The binder covers a face of a DUF736 domain-containing protein from Nitrobacteraceae, a surface made mostly of strands and bordered by loops rich in lysine.

Target sequence: MIIGNFTYDKKADTYAGDITTLTFQRGEVQIRPAEKTGAAKEPDYRIVTQTPNGTVEFGAAWDRKSEAGKSFLSVQIDDPALGEPLNAALFVTENGKGATLIWSRYKKKTVSD

The starting design is a minibinder of 69 residues with three helices: GNADEEEIIEVFADFLRFMAREEAEEAGDEDDEWDDETEADIRREAREMLRYLQRNYSTRQLRRILGLD

Structure prediction before any mutation:
Amino acid sequence: MIIGNFTYDKKADTYAGDITTLTFQRGEVQIRPAEKTGAAKEPDYRIVTQTPNGTVEFGAAWDRKSEAGKSFLSVQIDDPALGEPLNAALFVTENGKGATLIWSRYKKKTVSD
Amino acid sequence: GNADEEEIIEVFADFLRFMAREEAEEAGDEDDEWDDETEADIRREAREMLRYLQRNYSTRQLRRILGLD
């Protein structure tokens, strides 16, 4: 499911756009480089939006590479209105100026027994 | 053809593998055991991701969206 569309600014290494699902709709979303501290598993990007009360961070992203060598961002967002964190993949389009956020519901197998 | 679809499926599968590993680490199951059933489930979901998108997008359009061409 496509849930977001972004413009990519190569000079700033920043994505700007929107995220829209049935229950979550946010414009003025930015995916911008995170400061590197050297911590393990630190995000490569932070995801923010603008509110009347200022900038709110609600997600993070990590650089990943497919086995075919295609780079993408693994995106995670969370908010009290979400029942669980939302995970999606962000792919830069062929022309390098856009990016598309694609979501799929993956559930690990039940281990109850 | 099928090779073009398989590349898309592999990209989606790599994303799903990342998600599955992150869930395992958060649950404290970081022993890195990766059985055949987990891999089959991931590839099945990756194929379903592709089929869902193909309702409205051609394989060529999806490759452009994914930056594969």

The structures and binding effects described here may be plausible, but they are computed, not measured. Every change is to the binder, and each mutant is compared with the working design, the best so far.

## F18R/E25D

True or false: the F18R/E25D mutant and the starting design bind about equally? True, the prediction says. In helix 1, R18 still packs on target R64, now beside a like charge, but loses target S74. The shorter D25 gives up a salt bridge to target K41. New packing on target K108 may compensate. Neither change is kept.

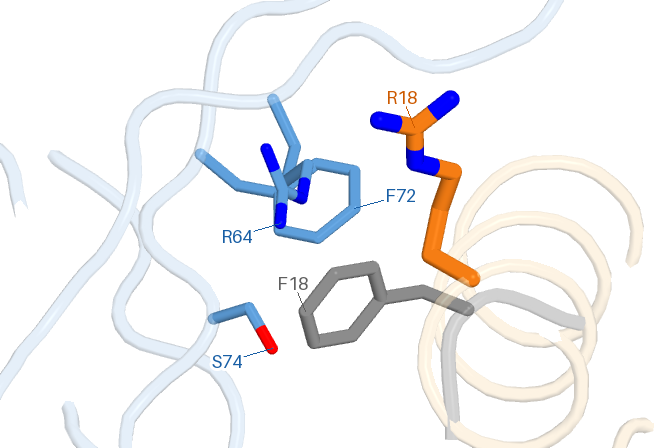
F18R near target R64, F72 and S74, with the old side chain gray, the new one orange and target residues blue. Throughout, dashed lines are the polar contacts of just the one model drawn; the description keeps to bonds found in a majority of the models.

## F15A/E23Q

How does F15A/E23Q alter binding? It leaves predicted binding as it is. In helix 1, F15 packs on target F72, A88 and A89, while alanine reaches only F72. Q23 hydrogen-bonds to the backbone of target K108, which E23 only grazes, perhaps offsetting the lost packing. The working design stays.

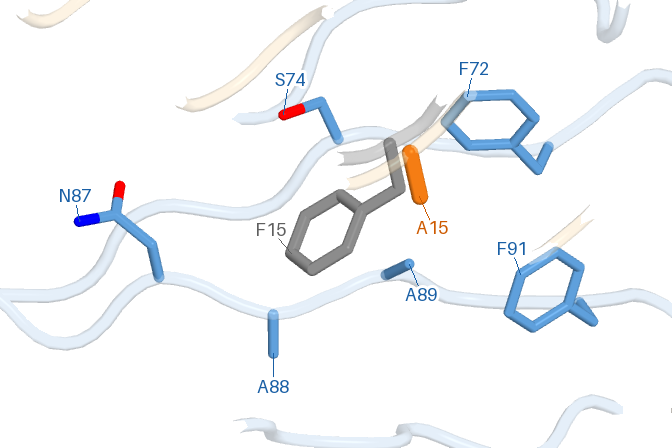
F15A beside target F72, A88, A89 and F91.

## E7A/L16M

With E7A/L16M, would the binder hold on more firmly? No, less firmly in the model. Both sit in helix 1. Position 7 has no lasting target contact either way, and methionine packs on target Y106 as leucine does. The contacts do not explain the decline, and the mutant is dropped.

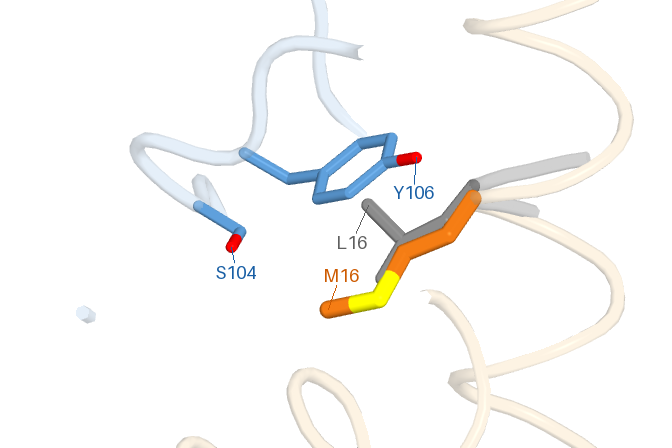
L16M near target S104 and Y106.

## E26R/L53E/I65M

Does E26R/L53E/I65M improve affinity? Yes, predicted affinity is better. In helix 2, E53 loses leucine's contact with target I102 but still packs on target M1 and I2 and now hydrogen-bonds to their backbone. A carboxylate plausibly suits the exposed amides at the start of a chain.

In helix 3, the longer M65 keeps target T100, adds a backbone hydrogen bond to it and reaches target I2. Position 26, in helix 1, stays clear of the target. No change can be credited alone, and all three enter the working design.

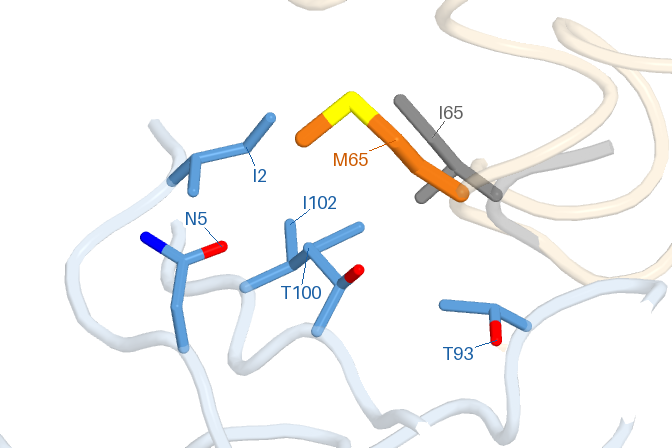
I65M among target I2, T100 and I102.

## F18W/E53F

Is it true that F18W/E53F binds about as well as the working design? No, it is predicted to bind worse. W18 trades target F72 for N87. F53 regains packing on target I102 but cannot hydrogen-bond to the backbone of target M1 and I2, which may matter more. Both changes are discarded.

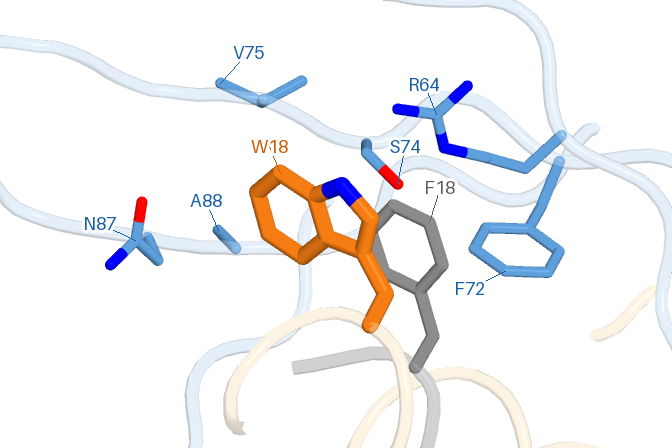
F18W beside target R64, F72, S74 and N87.

## D14G

What does D14G do to binding? It greatly boosts predicted binding. In helix 1, D14 packs on and hydrogen-bonds to target S66, but lies close to the negative charge of target E67. Glycine hardly meets S66 and has no charge. Relief from repulsion probably outweighs the lost bond, even though glycine usually destabilizes helices. D14G is carried forward.

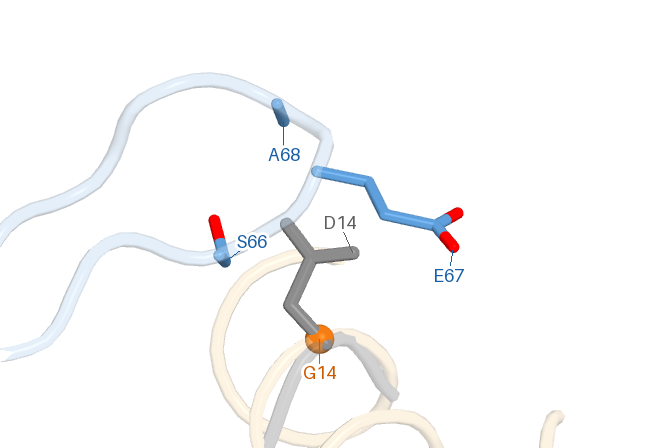
D14G next to target S66 and E67.

## R21L/G67D

Would R21L/G67D give a firmer hold? No, the modelled hold is far weaker. In helix 1, L21 forfeits a salt bridge to target E67. In the binder's last loop, D67 gains a salt bridge to target K70, but sits near the like charge of target E94 and loses glycine's backbone hydrogen bond with target V92. Binder R64 also loses its backbone bond with E94, suggesting that this end shifts. Neither change is kept.

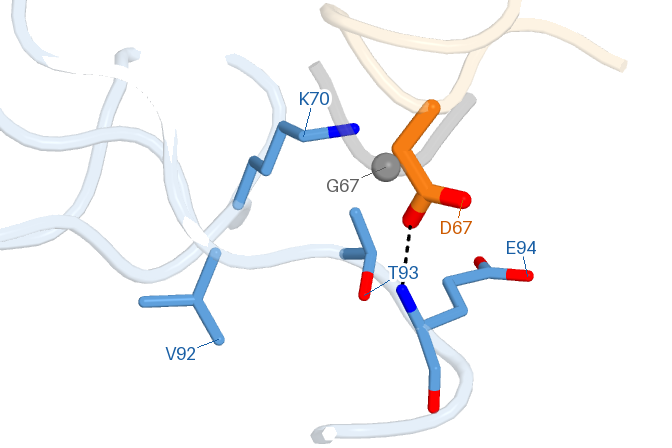
G67D among target K70, V92, T93 and E94.

## F18M/A20G/E22Q

Does F18M/A20G/E22Q offer better affinity? No, poorer affinity is predicted. Along helix 1, M18 keeps target R64 and F72 but loses S74, to which Q22 now hydrogen-bonds. G20 nearly loses alanine's contact with target K108 and might also loosen the helix. The working design stands.

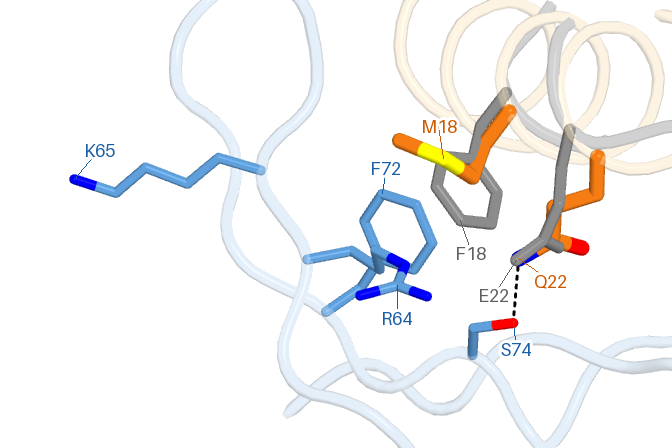
F18M and E22Q near target R64, F72 and S74.

## R17K/E45D

True or false: R17K/E45D and the working design bind about equally? False, the mutant is predicted to bind far worse. In helix 1, K17 gains a salt bridge to target E67. In helix 2, however, E45 hydrogen-bonds to target S104 and packs on Y106, while aspartate, one carbon shorter, does neither. Several contacts with target K108 also go. Lost reach is a plausible cause, though R17K may contribute. Both are dropped.

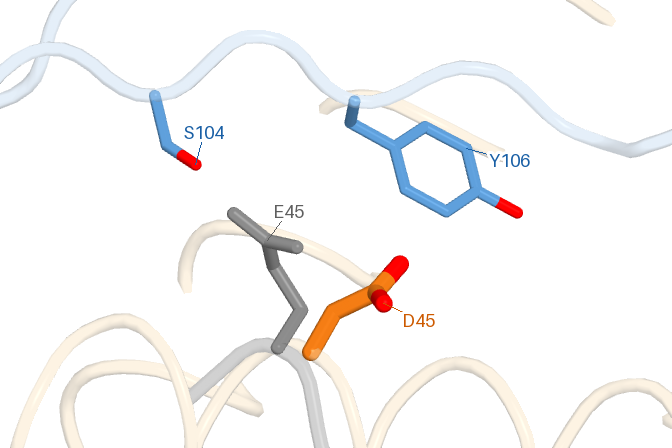
E45D near target S104 and Y106.

## D32E

How does D32E affect binding? Predicted binding stays about the same. In the loop between helices 1 and 2, either acid forms a salt bridge with target K108, so length seems unimportant here, although binder E33 loses its backbone bond to that lysine. D32 stays.

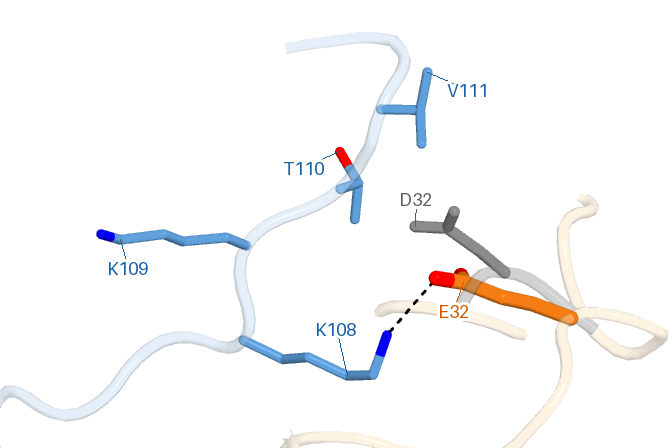
D32E beside target K108, K109 and T110.

## R21K/G67S

With R21K/G67S, would the binder grip more firmly? No, far less firmly in the model. K21 keeps the positive charge but not the salt bridge to target E67. S67 keeps the backbone bond to target K70 but loses the one with V92, as aspartate does. Glycine may allow a backbone shape that other residues resist, but both mutants that replace it also replace R21, so the effects cannot be separated. Both original residues remain.

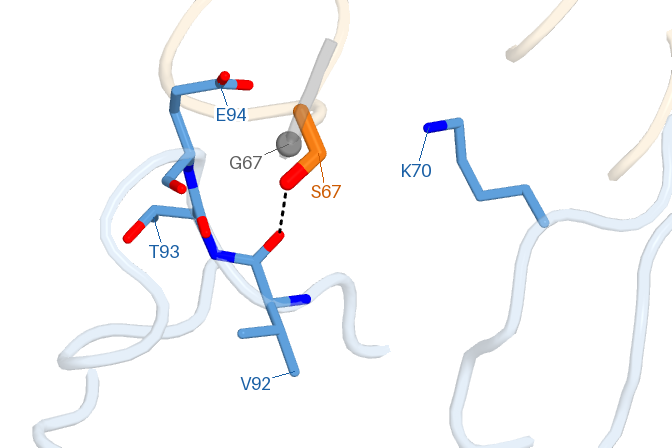
G67S among target K70, V92, T93 and E94.

## L16A/R17K/M19I

Does L16A/R17K/M19I raise affinity? No, computed affinity is far poorer. In helix 1, A16 largely loses target Y106, and K17 makes no lasting target contact. I19 packs on target N87, A88 and W103, more closely than methionine meets the target, yet binder E33 and T38 lose target K108. Lost leucine packing may contribute, as may R17K, which appears in two large declines. None is kept.

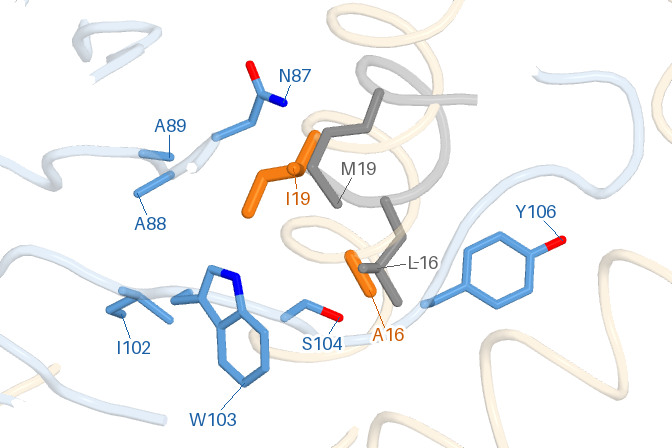
M19I and L16A near target N87, A88, W103 and Y106.

## L16S/D32E

Is it true that L16S/D32E roughly matches the working design? No, it is predicted to bind worse. S16 swaps packing on target Y106 for a hydrogen bond to S104, and E32 now only brushes target K108. Because D32E alone is neutral, L16S is the likelier cause: a small polar group seems a poor substitute for leucine against the ring. The mutant is set aside.

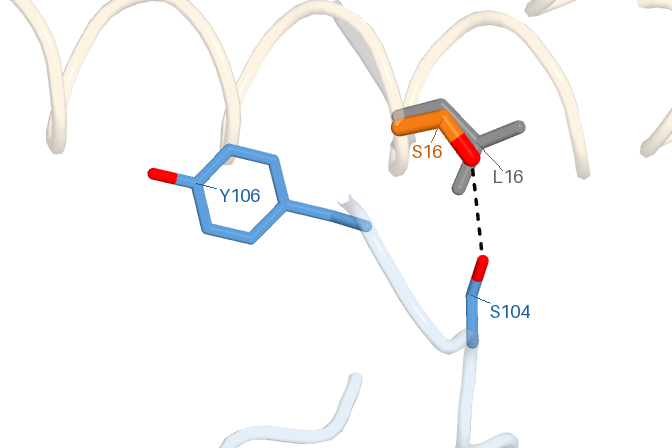
L16S near target S104 and Y106.

## F18V/E33P

What effect does F18V/E33P have on binding? It improves predicted binding. V18 keeps target R64 and F72 but releases S74, and nearby binder E22 gains a salt bridge to R64. P33 keeps the backbone bond to target K108, adds packing on target V111 and may stiffen its loop. Their separate shares are unknown, and both join the working design.

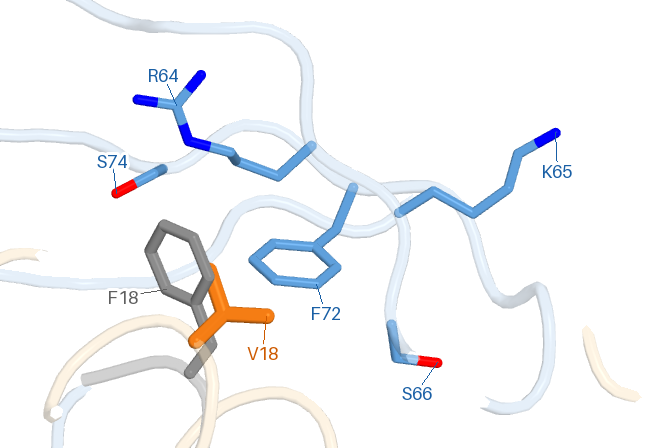
F18V beside target R64, F72 and S74.

## D32S

Would D32S make the hold firmer? No, the modelled hold is about as firm as before. D32, which now packs on target T110, gives way to a serine that hydrogen-bonds to target K108. This loop position appears to accept several polar side chains. The change is not adopted.

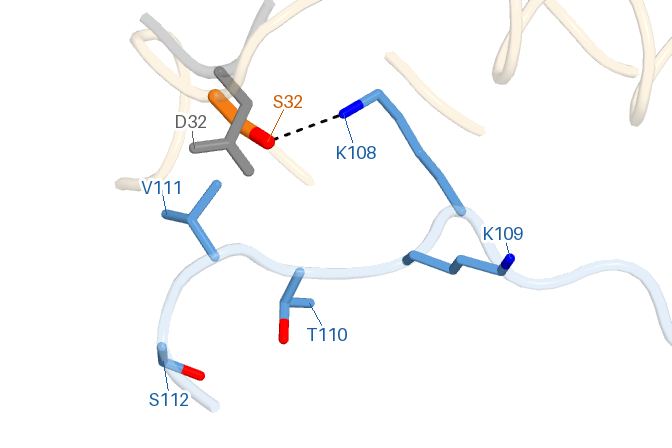
D32S beside target K108 and T110.

## D41V/Y52V

Does D41V/Y52V give better affinity? No, predicted affinity is poorer. In helix 2, V41 loses only glancing contacts with target Y106 and K109, while V52 loses tyrosine's packing on target M1. Binder P33 and W34 also lose hold of the target's tail. Valine may be too short at 52, and it is a weak helix former at either position. Both are dropped.

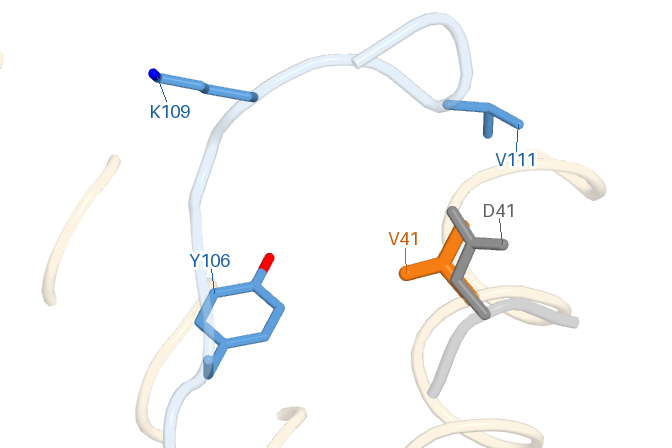
D41V near target Y106, K109 and V111.

## E53D

True or false: E53D and the working design bind about equally? True, according to the prediction. The shorter D53 loses target M1 but keeps both its packing on target I2 and the hydrogen bond to that residue's backbone, which may be enough. E53 stays.

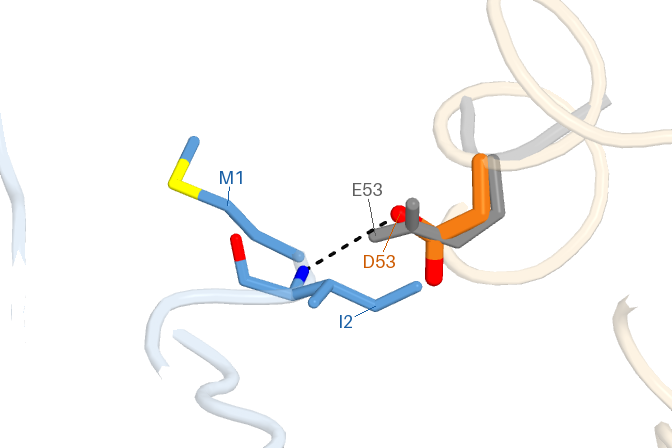
E53D beside target M1 and I2.

## What the target wants

The best design carries D14G/F18V/E26R/E33P/L53E/I65M and is predicted to bind far better than the start: GNADEEEIIEVFAGFLRVMAREEAERAGDEDDPWDDETEADIRREAREMLRYEQRNYSTRQLRRMLGLD

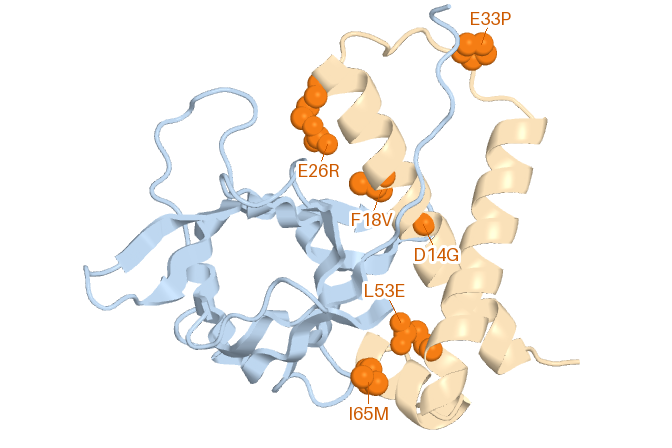
The final complex, with the target pale blue, the binder pale orange and side chains that differ from the start as orange spheres.

The predictions favor a mostly nonpolar helix 1 against the strands, with binder V11, F12, F15, V18 and M19 covering target F91, I102, F72, A88 and N87. Position 15 tolerates alanine in one paired change, and 18 does best as valine, also in a pair. The clearest gain comes from glycine at 14, which removes an acid beside target E67.

Around target S104 and Y106, the models prefer leucine at binder 16 and the full reach of glutamate at 45. At the start of the target chain, they favor tyrosine at binder 52, either acid at 53 and methionine at 65. Along the target's tail, binder A20, P33, W34 and T38 meet target K108, while binder 32 accepts aspartate, glutamate or serine.

The predictions argue against shrinking binder 16, 45 or 52, placing phenylalanine at 53, or replacing R17, R21 or G67, though each warning comes from combined changes. They also suggest preserving the backbone bonds from binder 64–67 to target K70, V92, E94 and T100, since new salt bridges do not rescue mutants that lose some of them.